Mutating a minibinder against a LytTR family DNA-binding protein

We start with a helical minibinder of 65 residues, which rests its second and third helices against a LytTR family transcriptional regulator DNA-binding domain-containing protein from Marinicrinis.

The target sequence: MDIPVIKKTKEGIEAYLLPIEEIWYVNVENNRDVVYHTKDDKFYQPTSMEQVHAILKEQGFEKLDRGVIANIQNIQHLDTNMGKVYFEPEISQESKYATVAFSNLRKLKKYFRQAFEKKKD

The starting design: QILFELSRKLKGMSISEKFIEIMKLQREFYKKYKKKGKEGKKEFKKEFKKEFKELVLDVYKEEAQ

Here is the predicted structure of the unmutated complex.
């Protein structure tokens, strides 16, 4: 499944069909813009998070925080102390992350028990 | 052909509704062509991805002032 998105550049407006497996997380920016985040880029969609979540929850996305949903299969690390998920195995200060509300940590730990347990090693 | 039929289905929708409908239609078309195996997936990539990309751009440009 590919996601129809828009990227605005200095040269103009471009349309993309973003492969769903490349998406790390989706959030709301500027109080209304639905933004899809990948490893190196972000893309806009003129939709609502409610509409998007209804579709993406069937595709392995879970709500993590107010206005935040994440692609569970792309999560590589859960920081329970800071309430963050990361999407790469080696984390730096520049690594992209999605926030996790405290009330969602139990659900998220259930999905990522293996990754959480691997970090202990 | 397919672009024309899709454009007719979207007529009268808001930009948000059009994007959501495009997501649904692409998913439905992929399911149909996936059932045809490797040939169906190849046909989907060749024929429908390009048309859907063009439709997305047209819908957005129509609503961008």
């Amino acid at each position: 499944m590919d996601i129809p998105v828009i990227k605005k550049t200095k040269e103009g407006i471009e349309a993309y069909l973003l492969p769903i497996e490349e998406i790390w997380y989706v959030n709301v920016e500027n109080n209304r813009d639905v933004v899809y985040h990948t490893k190196d880029d972000k893309f806009y969609q003129p939709t609502s998070m409610e509409q998007v979540h209804a579709i993406l929850k069937e595709q392995g996305f879970e709500k993590l925080d107010r206005g935040v949903i994440a692609n569970i299969q792309n999560i590589q690390h859960l920081d329970t102390n800071m309430g963050k998920v990361y999407f790469e195995p080696e984390i730096s200060q520049e690594s992209k992350y999605a926030t996790v509300a405290f009330s969602n940590l139990r659900k998220l730990k259930k999905y990522f028990r293996q990754a959480f347990e691997k970090k202990k090693d | 052909q397919i672009l024309f039929e899709l454009s007719r289905k979207l007529k009268g929708m808001s930009i948000s509704e059009k994007f959501i409908e495009i997501m649904k239609l692409q998913r439905e078309f992929y399911k149909k062509y996936k059932k045809k195996g490797k040939e169906g997936k190849k046909e989907f990539k060749k024929e429908f991805k390009k048309e859907f990309k063009e439709l997305v751009l047209d819908v957005y440009k129509e609503e961008a002032q």

Helix 2 of the binder lays F19, I22 and M23 around the target's P4, while its S16, I20 and K24 reach a target helix carrying Q51 and I55. Helix 3 follows a target strand from I13 to L17 and ends with the binder's Y60 among the target's I6, K8, I13 and P46. Plausible as they may look, all the structures and binding effects here are computed, not measured. Each design mutates the best binder so far, which we call the parent.

Design 1. I22->T makes predicted binding weaker. In the parent, this helix 2 isoleucine rests against the target's P4, whereas threonine only grazes it. Farther off, the binder's K49 loses its salt bridge to the target's D2, and its Y60 lets go of the target's P46 and its hydrogen bond to K8. A smaller, more polar side chain probably makes a poorer cover for the nonpolar proline ring. We keep isoleucine.

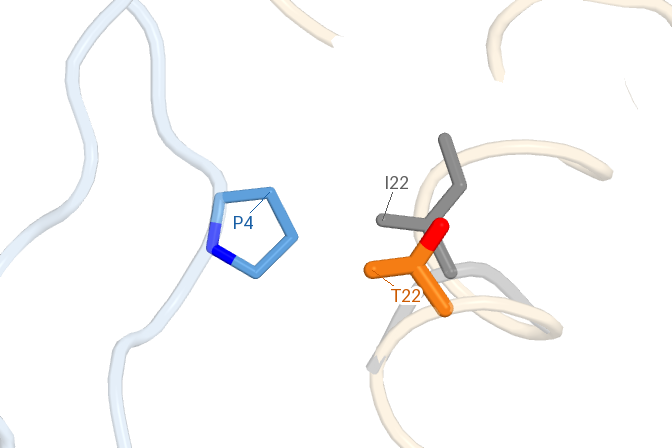
I22->T beside the target's P4, with the old side chain in gray, the new one in orange and target residues in blue. The close-ups each come from a single predicted structure, whose polar contacts are dashed; the text goes by what most predictions agree on, which may be fewer bonds.

Design 2. Next we evaluate R27->N, and this binder is predicted to bind more strongly than the parent. The arginine, farther along helix 2, lies against the target's M1 and forms a salt bridge with its E58. Asparagine gives up the bridge and hardly reaches M1, and the binder's K24 also leaves the target's I55. These losses do not explain the gain, but they suggest that the bridge is dispensable. This design becomes the parent.

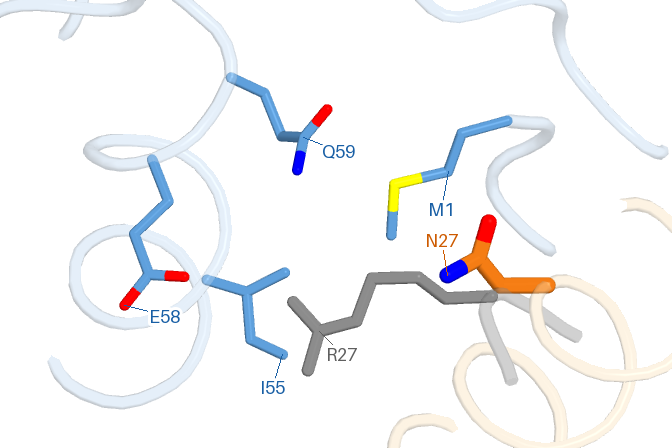
R27->N with the target's M1, I55, E58 and Q59.

Design 3. Predicted affinity after I22->E is greatly reduced. Although the parent's isoleucine now only brushes the target's P4, the glutamate version has no reliable placement on the target. Taken with the threonine result, this suggests that the position needs a nonpolar side chain, perhaps to support the binder's own packing as well as the interface. The parent stands.

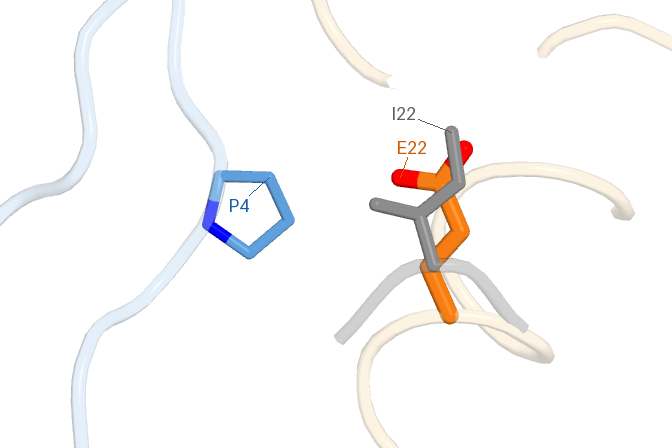
I22->E next to the target's P4.

Design 4. Together, E17->P, I20->L, N27->G and Y60->F make predicted binding much weaker, and the model finds no convincing complex. In the parent, I20 touches the target's T47 and I55, and Y60 its I6, I13 and P46, while the binder's E17 and N27 have only glancing contacts. Proline and glycine can both destabilize a helix, and phenylalanine lacks tyrosine's hydroxyl, but we cannot single out a cause. We keep none of them.

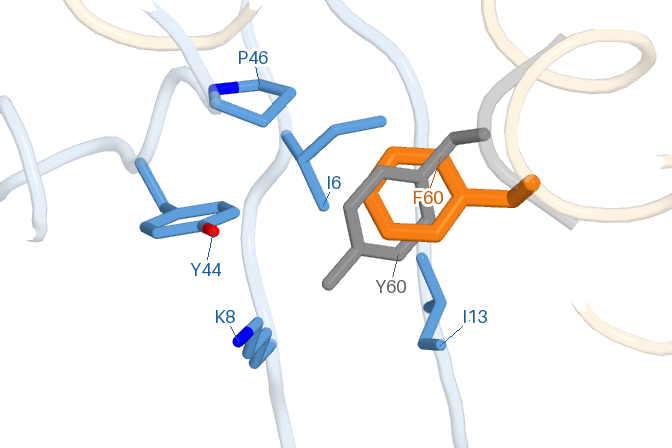
Y60->F, laid onto the parent's pose, with the target's I6, K8, I13, Y44 and P46.

Design 5. We evaluate I20->T, Q26->Y, N27->W and K53->E, and this binder is expected to bind far more weakly than the parent. Its position on the target is uncertain, so we have only the old contacts to read. The binder's Q26 lies against the target's D2 and L17, and its K53 also touches L17. The set puts two large rings side by side on helix 2, shrinks position 20 and reverses a charge on helix 3, and any of that might matter. The parent is unchanged.

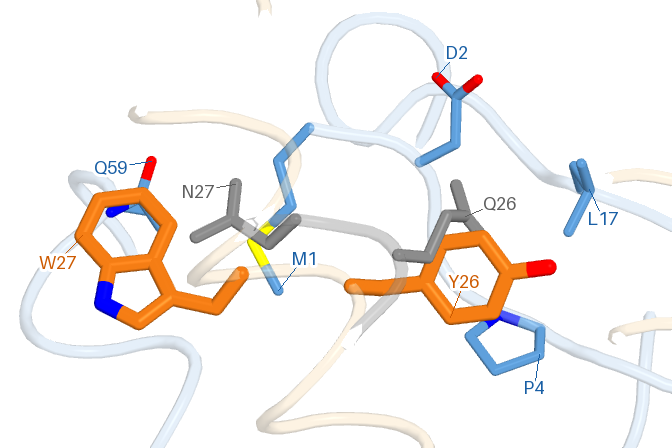
Q26->Y and N27->W with the target's M1, D2, P4, L17 and Q59.

Design 6. With Q26->Y alone, predicted affinity is improved. Tyrosine keeps glutamine's contacts with the target's D2 and L17 and adds a hydrogen bond to D2. The binder's N27 now bonds to the backbone of D2 as well, although its K49 loses the salt bridge there and its L57 leaves the target's A15. A ring with a polar tip plausibly suits a spot between a leucine and an aspartate. So tyrosine by itself does not account for the previous result, and we carry it forward.

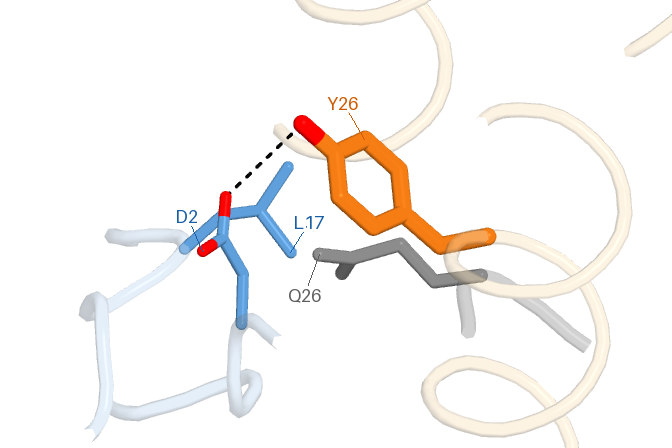
Q26->Y with the target's D2 and L17.

Design 7. The combination of I15->L, I20->N, Y26->M and K53->W weakens predicted binding sharply, leaving no dependable model of the complex. In the parent, these binder positions meet the target at P46, at Q51 and I55, at D2 and L17, and at L17, respectively. Methionine cannot make the hydrogen bond that the tyrosine offers D2, and tryptophan needs much more room than lysine, but their effects are mixed with the others. We discard the set.

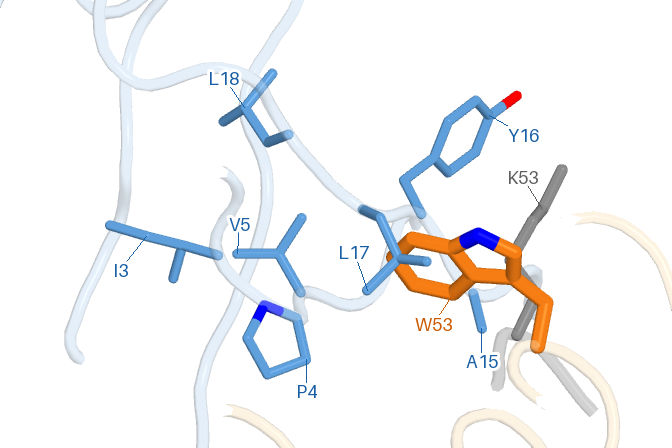
K53->W, laid onto the parent's pose, with the target's I3, P4, V5, A15, Y16, L17 and L18.

Design 8. Now we evaluate S16->A, F19->Y and V56->F, and the prediction is for far weaker binding than the parent's. Alanine still touches the target's T47 but cannot make serine's hydrogen bond to Q51. Tyrosine gains a hydrogen bond to the backbone of the target's P4 and trades I6 for T47, while the new phenylalanine on helix 3 trades the target's A15 for L17. Both enlarged side chains touch P4, so crowding is one possible explanation. The new hydrogen bond does not rescue the set, and we keep the parent.

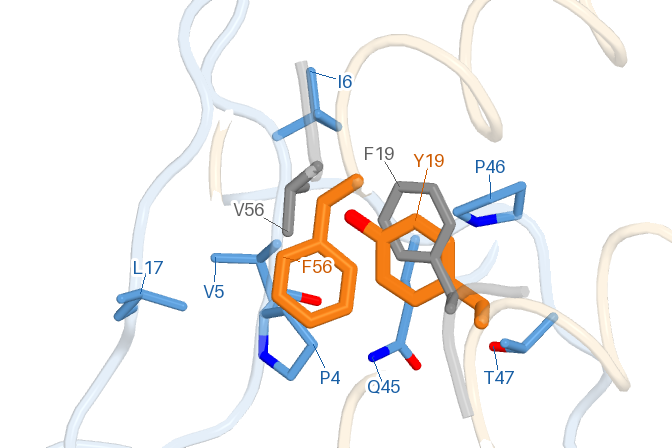
F19->Y and V56->F with the target's P4, V5, I6, L17, Q45, P46 and T47.

Design 9. After I20->H, M23->V and Y60->V, computed affinity is greatly reduced, and no trustworthy binding arrangement emerges. The parent's M23 spans the target's M1, I3, P4 and I55, and its Y60 covers I6, I13 and P46 while bonding to K8. Valine is probably too short for either job, though histidine also changes what faces the target's Q51 and I55, and we cannot separate the effects. None is carried forward.

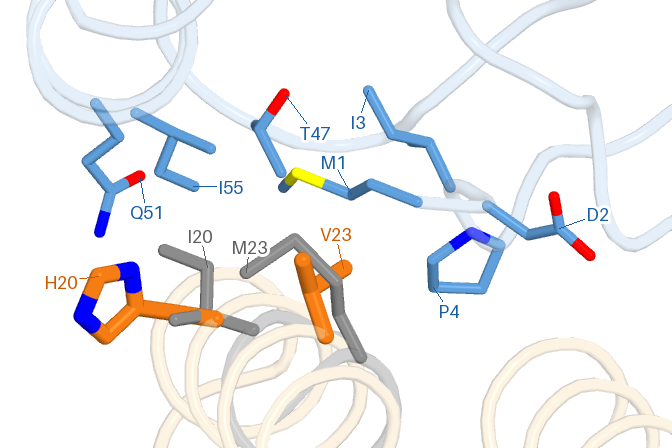
M23->V and I20->H with the target's M1, D2, I3, P4, T47, Q51 and I55.

Design 10. Q1->S, S16->P and Y30->K together make predicted binding stronger. The binder's first residue has no lasting contact with the target in either form. Proline gives up serine's hydrogen bond to the target's Q51 and sits against P46 and T47, near the start of helix 2, where a helix tolerates proline best. Lysine forms a salt bridge with the target's D2 from a position that had no stable contact. Meanwhile, the binder's Y26 loses its hydrogen bond to D2, and its I20 leaves Q51. The proline and lysine are the likelier contributors, but neither is tested alone. All three enter the parent.

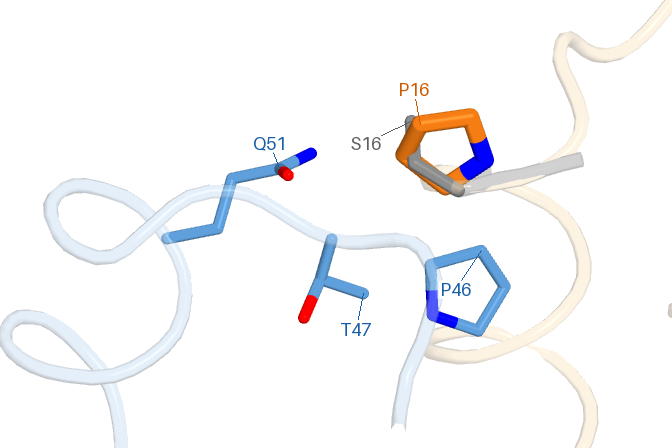
S16->P with the target's P46, T47 and Q51.

Design 11. We evaluate V56->I, and this binder is predicted to bind about as strongly as the parent. Isoleucine keeps valine's contacts with the target's P4 and A15 and extends to L17, while the binder's K53 comes away from L17. There seems to be room for the extra carbon, with one contact perhaps just replacing another. The parent keeps valine.

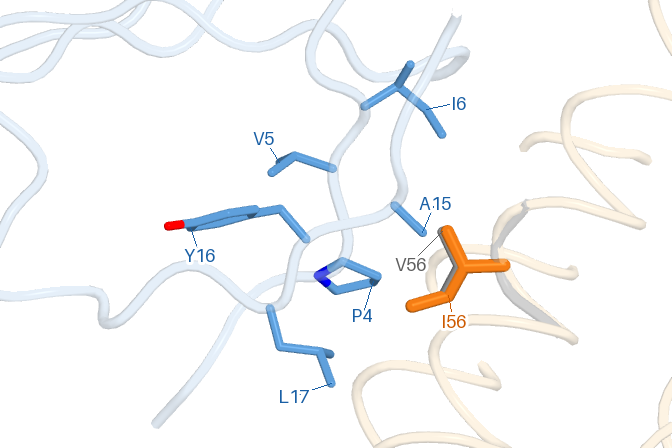
V56->I with the target's P4, V5, I6, A15, Y16 and L17.

Design 12. Modelled affinity after Y60->L is reduced. Leucine holds on to the target's I6 but loses I13, P46 and the hydrogen bond to K8. The binder's V56 also slips off the target's P4, and its K61 off I13. Being hydrophobic is apparently not enough here, and the site probably rewards the reach of the whole tyrosine. We keep Y60.

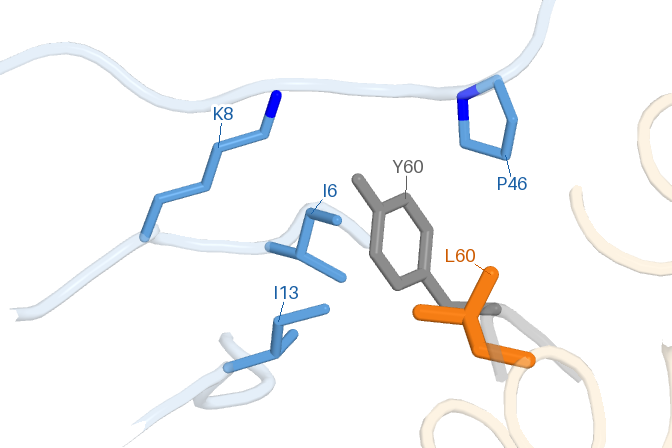
Y60->L with the target's I6, K8, I13 and P46.

Design 13. F19->D makes predicted binding much weaker. The parent's phenylalanine sits in the middle of the interface against the target's P4, Q45 and P46, and with aspartate the binder cannot be placed with any assurance. The likely reason is that we remove a broad nonpolar surface and put a charge between prolines that cannot compensate for it. Phenylalanine stays.

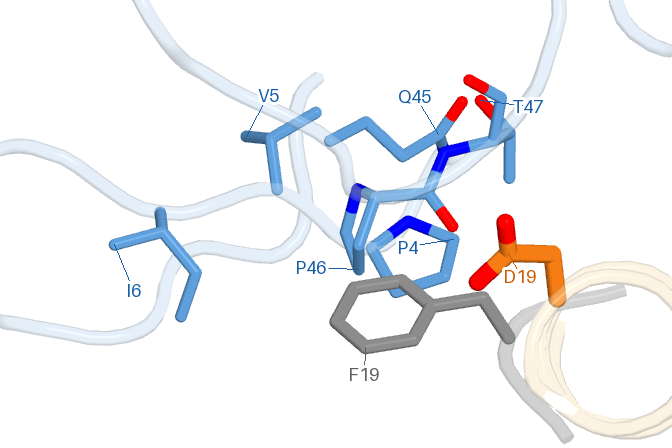
F19->D, laid onto the parent's pose, with the target's P4, V5, I6, Q45, P46 and T47.

Design 14. We evaluate M23->I, and weaker binding is predicted than for the parent. Isoleucine still touches the target's I3, P4 and I55 but no longer reaches M1. The binder's I20 regains the target's Q51, yet its P16 loses T47 and its F19 loses P4. A shorter side chain that branches next to the backbone may fit this space less well and shift its neighbours. The parent is retained.

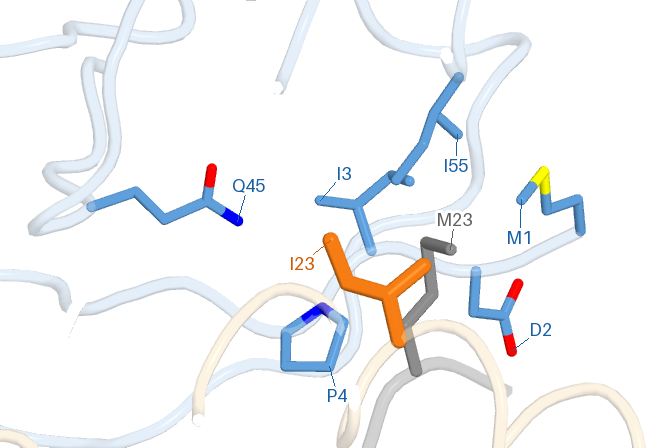
M23->I with the target's M1, D2, I3, P4, Q45 and I55.

Design 15. Predicted affinity after I20->T, M23->Y, V56->I and E63->S is improved. Threonine keeps the contact with the target's I55 and adds a hydrogen bond to Q51. Tyrosine covers everything methionine did and also reaches the target's D2. Isoleucine again extends to the target's L17, and serine touches its P46, where glutamate had no lasting contact. Since V56->I made little difference alone, the gain probably comes from the other mutations or from the combination. Notice that I20->T was also in design 5, so a group's result can say little about one member. This becomes the parent.

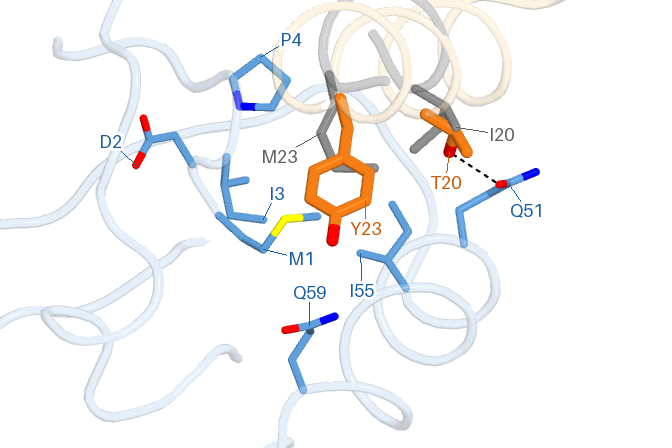
M23->Y and I20->T with the target's M1, D2, I3, P4, Q51, I55 and Q59.

Design 16. K31->A, E43->K and F48->L leave predicted binding about the same. The first lies on helix 2 and the others on helix 3, and none keeps contact with the target before or after. That probably explains why even a charge reversal passes with little effect. We stay with the parent.

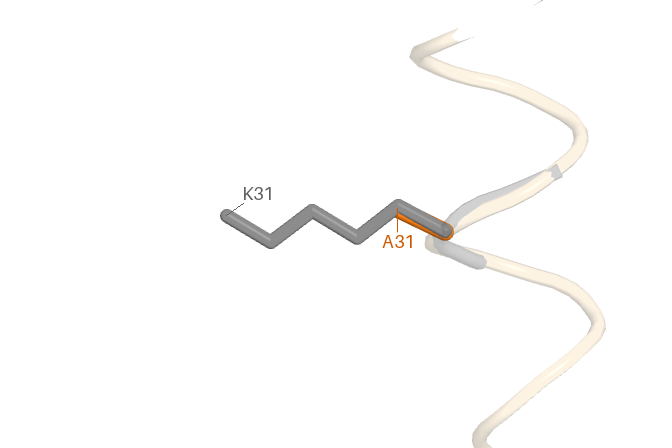
K31->A, with no target residue close enough to be drawn.

Design 17. We evaluate K41->V, and this binder is expected to bind roughly as well as the parent. Neither lysine nor valine engages the target from this part of helix 3, so the added hydrophobic surface seems to have nothing to offer the interface. The mutation is not kept.

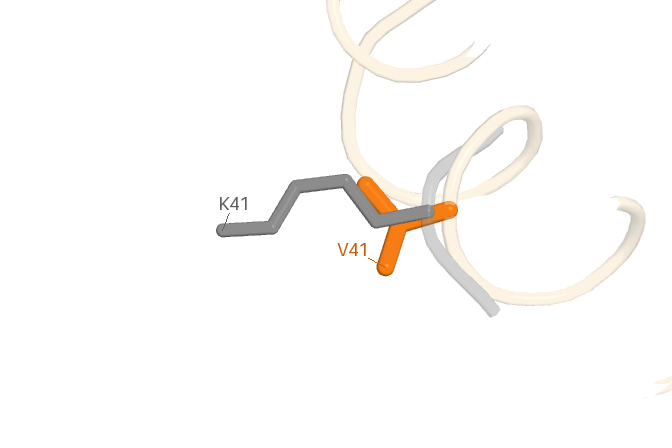
K41->V, with no target residue near enough to be shown.

Design 18. After Y23->W, Y26->A and K49->I, predicted affinity is greatly reduced. Tryptophan reaches the target's L56 but loses D2. Alanine also loses D2 and only skims the target's L17, and isoleucine gives up lysine's contact with L17 altogether. The binder's P16 gains a backbone hydrogen bond to the target's Q51, and its K30 lies against D2, but these do not make up the difference. Uncovering D2 and L17 is a plausible cause, though no one mutation can be blamed. The parent stands.

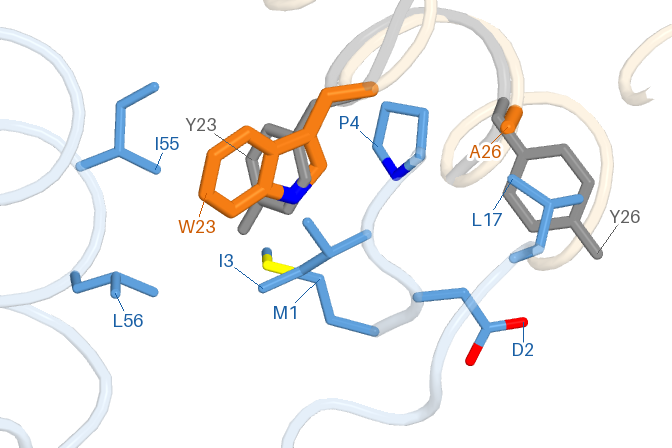
Y23->W and Y26->A with the target's M1, D2, I3, P4, L17, I55 and L56.

The best binder overall is design 15, which carries Q1->S, S16->P, I20->T, M23->Y, Q26->Y, R27->N, Y30->K, V56->I and E63->S. It is predicted to bind far more strongly than the starting design, with a confidently modelled interface.

The final sequence: SILFELSRKLKGMSIPEKFTEIYKLYNEFKKKYKKKGKEGKKEFKKEFKKEFKELILDVYKESAQ

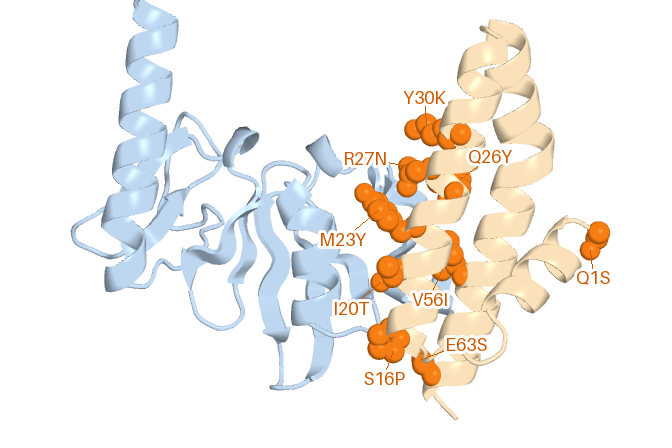
The whole final complex, with the target in pale blue, the binder in pale orange and the side chains that differ from the start as orange spheres.

So what does this target want? The predictions favor a largely nonpolar cover over its P4 and P46, with phenylalanine at binder position 19, isoleucine at 22, and valine or isoleucine at 56. They favor a side chain with reach at binder position 23, methionine or tyrosine, to span the target's M1 to P4 and its I55. Tyrosine is preferred at 26, between the target's D2 and L17, and at 60, against its I6, I13 and P46.

Around that core, the favored binder meets the target's D2 with N27 and K30, and its Q51 with T20 and P16, although of these only N27 is tested alone. The predictions argue against an acid at binder position 19 or 22, threonine at 22, and shorter branched side chains at 23 or 60. Mutations away from the interface, at binder positions 31, 41, 43 and 48, offer little predicted gain.